Q: The target is an ABM domain-containing protein with this sequence: MTLKQPVTHLAFIRASSGRSAELGARLRDLLEPSLRTPGCLSFTVQRSQADADLWLLSGSWQDQQAMSGYFASPTLEVFGELVQAQVVSSLDLHTFD

The starting design is a 65-residue minibinder: RRFNREYKIGIDPITLRILYESPGRRQLVVQMVILAARREGEELTEEEAEEVAREIYEEYLREQQ

The predicted pose of the binder on its target:
């Protein structure tokens, strides 16, 4: 049985050439739904100061179960759409406890 | 078509297990496989990417033994 403890995910998301503004808009659309998701402690979307194509999406959750439930939610369908439309060129996902 | 088994999907094995073992989360892994394949010059269908994701996951499970 996993002890309840906060967990964090960081997603480093790279836009395809010329698609950064579109990516940012789609990622920022995730803010309100994510913050309303049960167990969400924080959720942010930021663009790299040095690299306009690189975005950081991060969220912290009250426990592993809350984060795992979020990853299963319809909100994440946005990533599939962005990949299929070739708006995203890479995604690196890391989790922390 | 034979796929490169060393796709770098941008996810560590523990996070991969967490995502893959939940049904809705499998789709995210599938999309990450598609992205990794494009970096190698290959375009996978979702069905092909699902097969690759399963092979990566099963290899991870075998290495845990």
């Amino acid at each position: 049985m996993t002890l309840k403890q906060p967990v964090t995910h960081l997603a480093f998301i790279r836009a395809s050439s010329g698609r950064s503004a579109e990516l940012g808009a789609r990622l920022r659309d995730l803010l309100e739904p994510s913050l309303r998701t049960p167990g969400c402690l924080s959720f942010t979307v930021q663009r790299s100061q040095a690299d306009a194509d690189l975005w950081l999406l991060s969220g912290s959750w009250q426990d592993q179960q809350a984060m795992s439930g979020y990853f299963a939610s319809p909100t994440l369908e946005v990533f599939g759409e962005l990949v299929q439309a070739q708006v995203v060129s890479s995604l690196d996902l890391h989790t922390f406890d | 078509r034979r796929f490169n088994r060393e796709y770098k999907i941008g996810i560590d094995p523990i996070t991969l297990r967490i995502l893959y073992e939940s049904p809705g989360r499998r789709q995210l892994v599938v999309q990450m496989v598609i992205l990794a394949a494009r970096r190698e010059g290959e375009e996978l269908t979702e069905e092909e990417a699902e097969e690759v994701a399963r092979e990566i996951y099963e290899e991870y499970l075998r290495e845990q033994q």

Where do they meet?

A: The site spans a helical stretch of the target, from Gln64 to Gln84, and a strand from Ser89 to Thr95. The binder covers it with its first two helices and nearby loops. All structures and binding outcomes here are computed, not measured.

Q: Binder loop residue Ser22 has no steady target contact. Could p.Ser22Met boost affinity?

A: Yes, it is predicted to, and this design becomes the baseline, the best so far, on which further mutations are made. Met22 rests against target Ser68, Phe71 and Ala72, so its longer, nonpolar side chain probably covers a patch that serine cannot reach.

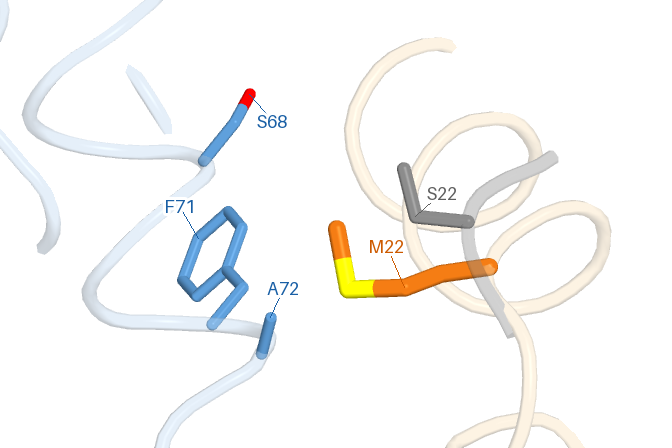
Close-up of p.Ser22Met, with the old side chain gray, the new one orange, and target Ser68, Phe71 and Ala72 blue. These views use one predicted model apiece and draw its polar contacts as dashes; the text follows the consensus of the predictions, so the two can differ.

Q: In binder helix 1, Ile18 touches target Phe71 and Tyr20 has no steady partner. Binder loop residue Arg25 hydrogen-bonds to the target backbone at Phe71, Ala72 and Ser73 and forms a salt bridge with Glu77. Is a design with p.Ile18Phe, p.Tyr20Phe and p.Arg25Lys a weaker or stronger partner?

A: Weaker, the prediction suggests. Phe18 adds target Gln64, Phe20 stays unengaged, and Lys25 keeps the salt bridge but loses the bond to target Phe71. Lysine's more limited hydrogen bonding may matter, though the three effects cannot be separated.

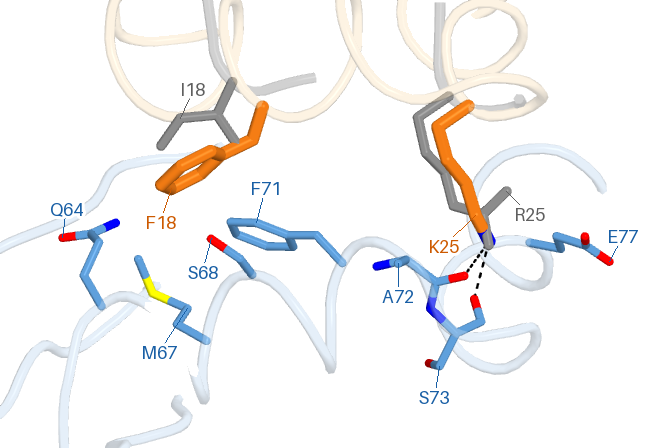
Mutations p.Arg25Lys and p.Ile18Phe, with target Gln64, Phe71, Ala72 and Glu77.

Q: Does p.Arg25Leu alone, replacing that hydrogen-bonding arginine, make a better binder?

A: No, a worse one is predicted. Leu25 lies against target Phe71 and Ala72, but its hydrocarbon side chain offers neither hydrogen bonds nor charge, which likely explains the drop.

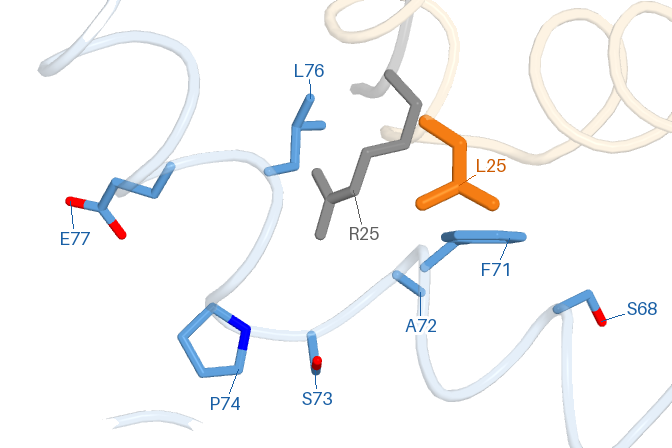
Mutation p.Arg25Leu, with target Phe71, Ala72, Ser73 and Glu77.

Q: Thr15, in binder helix 1, hydrogen-bonds to the backbone and side chain of target Thr95. In which direction does p.Thr15His push binding?

A: Sharply downward, as modelled. His15 touches target His9, Phe71 and Leu93 but leaves Thr95. The ring apparently cannot reproduce the bonds of threonine's compact hydroxyl.

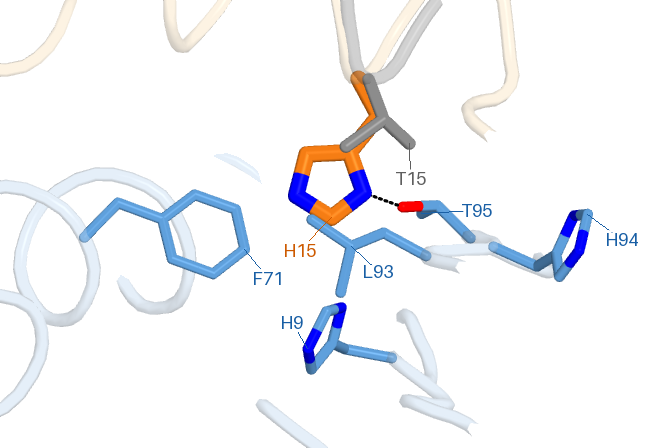
Mutation p.Thr15His, with target His9, Phe71, Leu93 and Thr95.

Q: Gln31, in binder helix 2, lies against target Val83 and Gln84. Should p.Gln31Leu be avoided?

A: No, it boosts predicted binding and joins the baseline. Leu31 keeps both contacts and adds target Gly80. Glycine leaves an open spot on a helix, and leucine plausibly fills it while giving the valine a nonpolar neighbour.

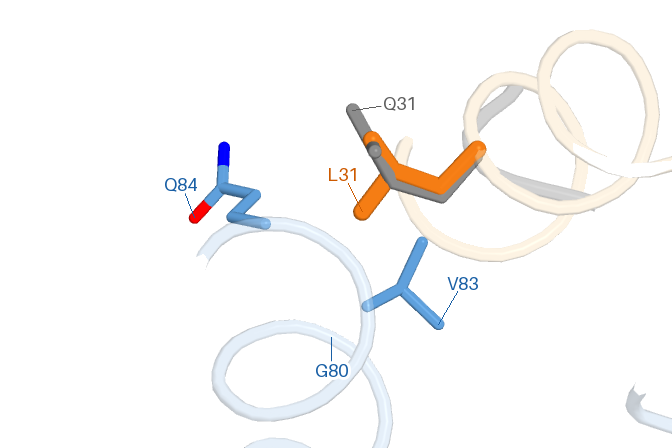
Mutation p.Gln31Leu, with target Gly80, Val83 and Gln84.

Q: Back at binder Ile18, which touches target Phe71, could p.Ile18Met boost affinity?

A: No, it is expected to reduce it. Met18 also reaches target Met67, but binder Asp12 loses its backbone hydrogen bonds with target Leu93 and Thr95. The stiffer, branched isoleucine may seat the helix better.

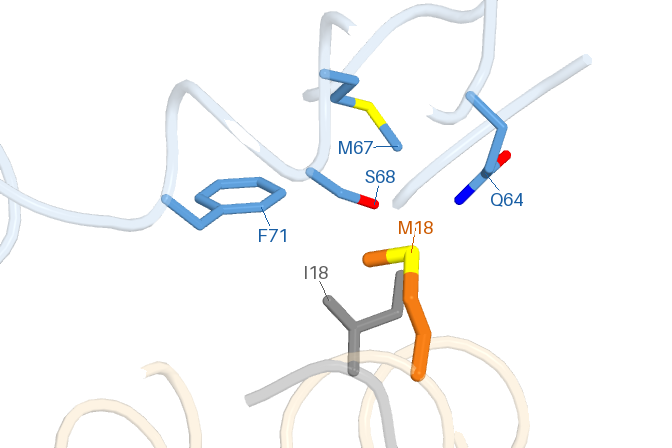
Mutation p.Ile18Met, with target Met67 and Phe71.

Q: In binder helix 2, Leu28 touches target Phe79, Leu35 covers target Val83 and Val88 to Ser90, and Arg38 grazes target Gln86. Do p.Leu28Ser, p.Leu35Gly and p.Arg38Glu together make a weaker or stronger partner?

A: Far weaker, by prediction, and the binder cannot be placed reliably. Removing two leucines probably strips the helix's nonpolar face, and glycine may loosen the helix, but no single mutation can be blamed.

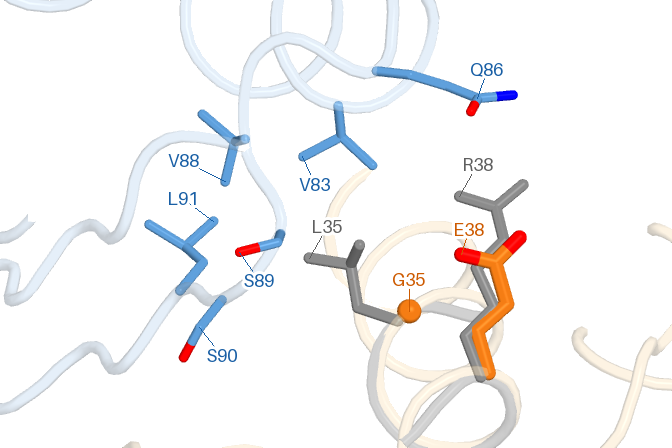
Mutations p.Leu35Gly and p.Arg38Glu, overlaid on the baseline pose near target Val83, Gln86 and Val88.

Q: Binder Lys8, in a loop, and Tyr60 and Glu63, in helix 3, have no steady target contacts. Do p.Lys8Glu, p.Tyr60Ala and p.Glu63Arg make a better binder?

A: Yes, in the model they do, and all three enter the baseline. The new residues don't engage the target either, although binder Tyr7 now meets target His94 and binder Thr15 meets target Leu93. The effect may be indirect, and the contacts don't show which mutation matters.

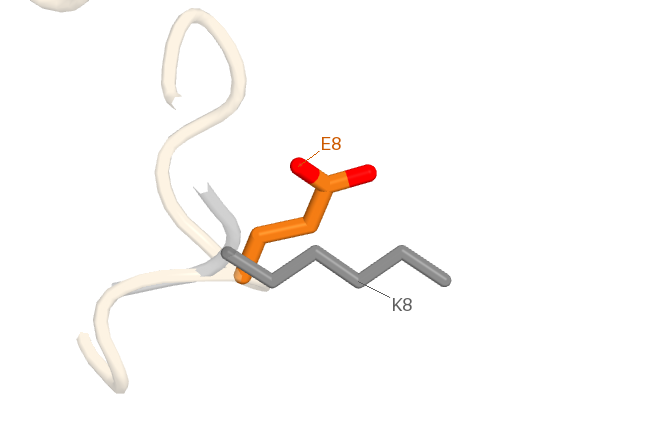
Mutation p.Lys8Glu, with no target residue near enough to draw.

Q: Binder loop residue Asp12 hydrogen-bonds to the target backbone at Leu93 and Thr95 and touches His94. Does p.Asp12Ile give the target a stronger partner than the baseline?

A: No, a much weaker one is predicted. Ile12 has no lasting contact, the binder shifts, and its Gly10 loses a backbone bond to target Leu93. Aspartate probably helps hold this loop along the target strand in a way that nonpolar isoleucine cannot.

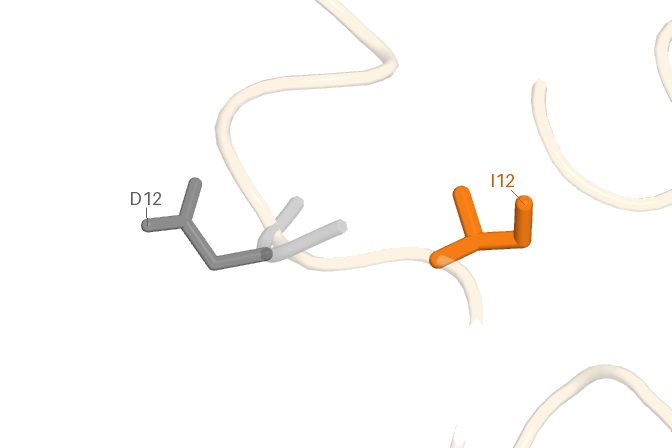
Mutation p.Asp12Ile, with the old binder overlaid on the new pose and no target residue near enough to draw.

Q: Met32, in binder helix 2, sits against target Leu91 and Leu93. Which way does p.Met32Phe push binding?

A: Steeply downward, as computed. Phe32 touches the same leucines, but binder Tyr7 and Asp12 lose contacts with the target strand. A rigid ring may crowd a space to which flexible methionine adapts.

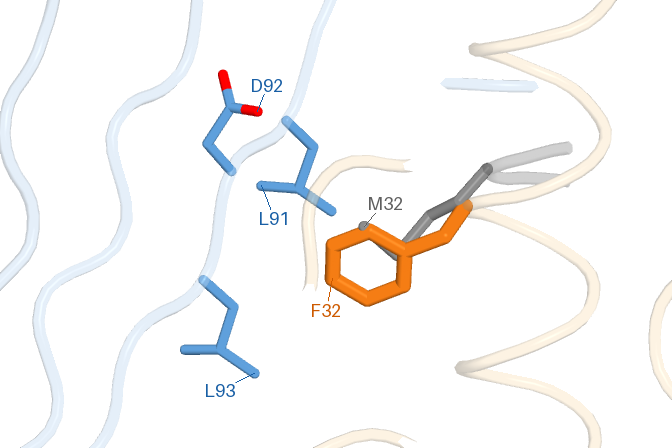
Mutation p.Met32Phe, with target Leu91, Asp92 and Leu93.

Q: Binder loop residue Gly10 pairs backbone to backbone with target Leu93. Should p.Gly10Lys be avoided?

A: Yes, predicted binding drops. Lys10 keeps that bond and touches target Asp92, without a salt bridge, while binder Tyr7 leaves target His94 and binder Thr15 leaves target Leu93. A side chain here seems to disturb the loop's fit.

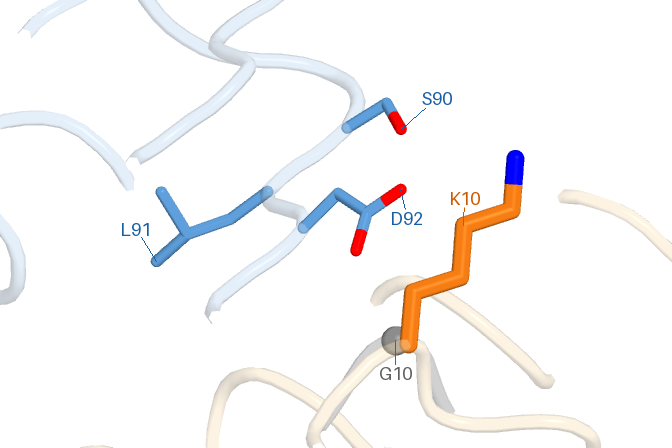
Mutation p.Gly10Lys, with target Ser90, Leu91 and Asp92.

Q: Binder loop residues Ile9 and Ile11 brush target Leu91 and Leu93 respectively, and Arg39 in helix 2 hydrogen-bonds to target Ser90. Could p.Ile9Ala, p.Ile11Glu and p.Arg39Leu boost affinity?

A: No, modelled binding falls greatly, and no dependable bound arrangement emerges. Leucine's side chain cannot make arginine's hydrogen bond, and the isoleucines may support the binder's own fold, but their separate roles are unresolved.

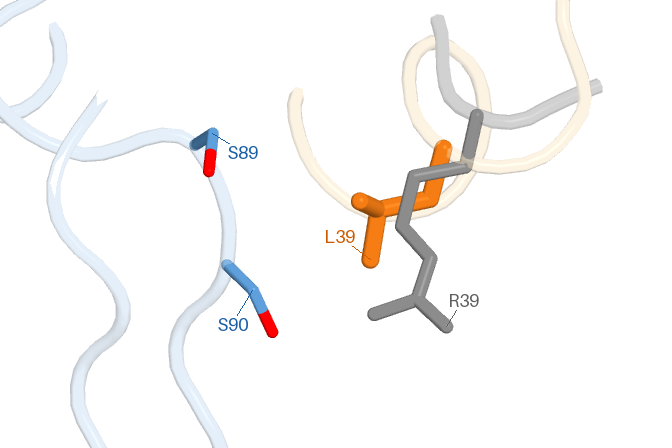
Mutation p.Arg39Leu, overlaid on the baseline pose near target Ser89 and Ser90.

Q: Ile14, in binder helix 1, grazes target Thr95, while binder Met22 and Arg25 hold the region around target Phe71. Is a design with p.Ile14Gln, p.Met22Trp and p.Arg25His weaker or stronger?

A: Much weaker, it appears from the prediction. Gln14 has no steady contact, Trp22 moves to target Gln65 and Ser68, and His25 bonds to the backbone of that serine, with no salt bridge. Losing the loop's original grip is a plausible cause, though the mutations aren't separated here.

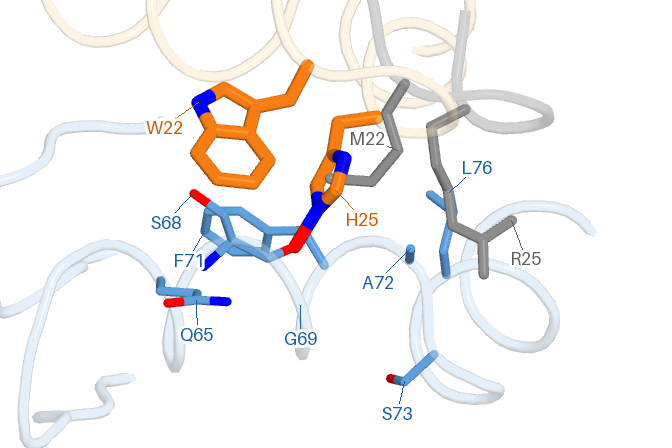
Mutations p.Arg25His and p.Met22Trp, with target Gln65, Ser68 and Phe71.

Q: Binder Leu28 rests on target Phe79. Does p.Leu28Phe make a better binder?

A: No, a far worse one in the model. Phe28 adds target Gly80 and Leu91, yet binder Tyr7 and Asp12 lose strand contacts. As at position 32, extra bulk may prevent the rest of the interface from seating.

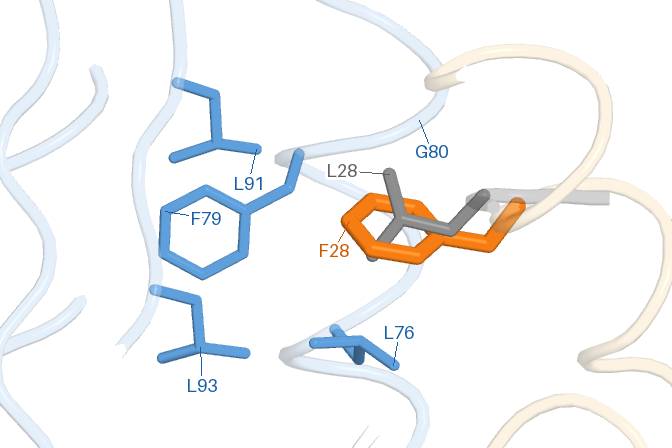
Mutation p.Leu28Phe, with target Phe79, Gly80 and Leu91.

Q: Binder Met22 covers target Ser68, Phe71 and Ala72. Does reverting it with p.Met22Ser give a stronger partner than the baseline?

A: No, a weaker one is expected. Ser22 only skims target Ala72, and binder Thr15 loses its hold on target Thr95. This supports the idea that methionine's reach matters.

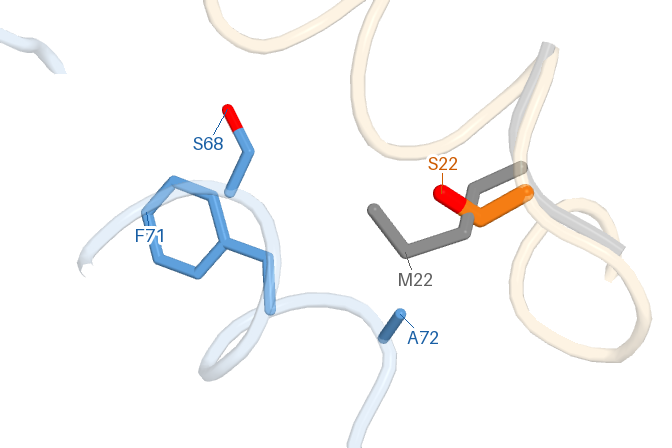
Mutation p.Met22Ser, with target Ser68, Phe71 and Ala72.

Q: Returning to binder Gly10 and its backbone bond with target Leu93, in which direction does p.Gly10Ala push binding?

A: Far downward, by prediction. Ala10 keeps the bond and touches target Asp92, but binder Tyr7 and Asp12 both leave target His94. The loop may need glycine's backbone freedom. The contacts don't explain why alanine fares worse than lysine.

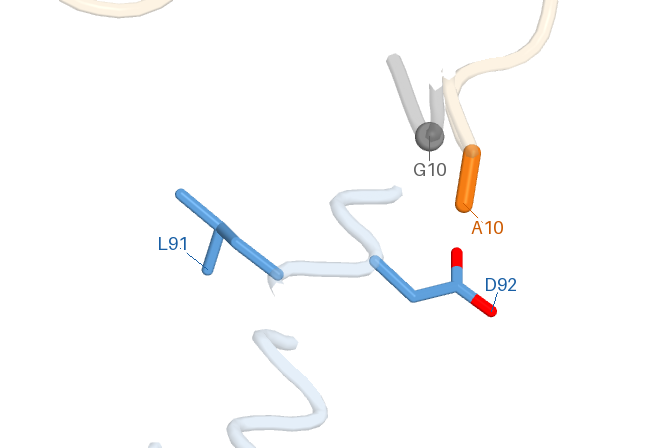
Mutation p.Gly10Ala, with target Leu91 and Asp92.

Q: Binder Met22 and Arg25 both contact target Phe71 and Ala72, and binder Leu31 covers target Gly80, Val83 and Gln84. Should the combination of p.Met22Leu, p.Arg25His and p.Leu31Ser be avoided?

A: Yes, computed binding drops sharply. Leu22 just brushes target Ser68, His25 lacks the bridge to target Glu77, and Ser31 retains only target Val83. Any of these losses could contribute.

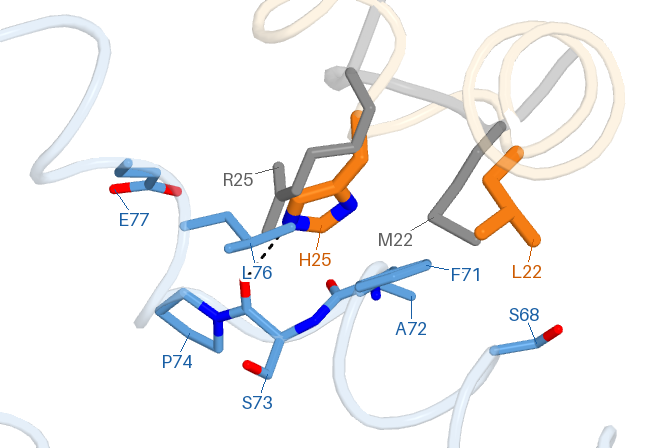
Mutations p.Arg25His and p.Met22Leu, with target Ser68, Phe71, Ala72 and Glu77.

Q: Could p.Arg25His alone, replacing the arginine that bonds to the target's backbone and Glu77, boost affinity?

A: No, it is predicted to reduce it greatly, even unaccompanied. His25 touches target Ser68, Phe71 and Ala72 and bonds to the serine's backbone, but arginine's polar network is gone and binder Tyr7 and Asp12 lose strand contacts. Histidine is probably too short and too seldom charged to substitute.

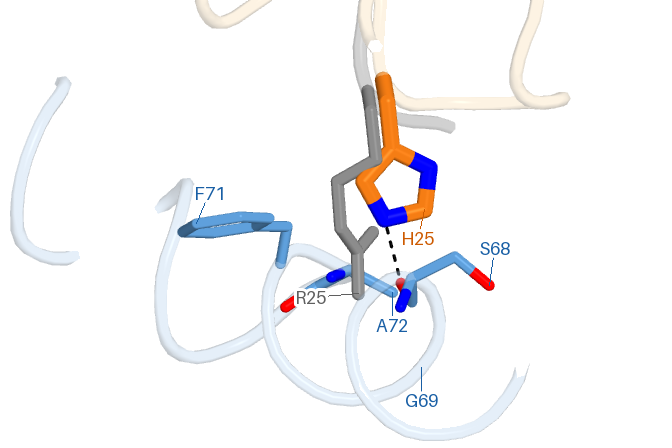
Mutation p.Arg25His, with the old binder overlaid on the new pose near target Ser68, Phe71 and Ala72.

Q: Which design is best overall?

A: The one carrying p.Ser22Met, p.Gln31Leu, p.Lys8Glu, p.Tyr60Ala and p.Glu63Arg. It has a confidently modelled interface and is predicted to bind far better than the start. Its sequence is: RRFNREYEIGIDPITLRILYEMPGRRQLVVLMVILAARREGEELTEEEAEEVAREIYEEALRRQQ

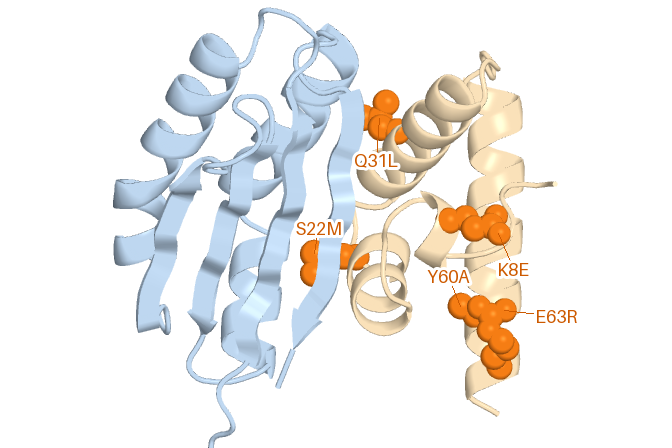
The final complex, with the target pale blue, the binder pale orange, and side chains that differ from the start as orange spheres.

Q: What does this target want from a binder?

A: Along the target strand at Leu93 to Thr95, the predictions favor a hydrogen-bonded fit from binder Gly10, Asp12 and Thr15. Around target Phe71, they favor nonpolar cover from binder Ile18, Leu19 and Met22, with Arg25 supplying a long, charged side chain that reaches both the target backbone and Glu77. Across target Phe79, Val83 and Leu91, they favor leucines at binder positions 28, 31 and 35 and methionine at 32, though Leu35 is changed only in combination and Leu19 never.

They disfavor aromatic rings at binder positions 28 and 32, added side chains at 10, and replacements that give up the polar bonds at 12, 15 or 25. An extra local contact tends not to pay when the binder's loop loses its hold on the target strand.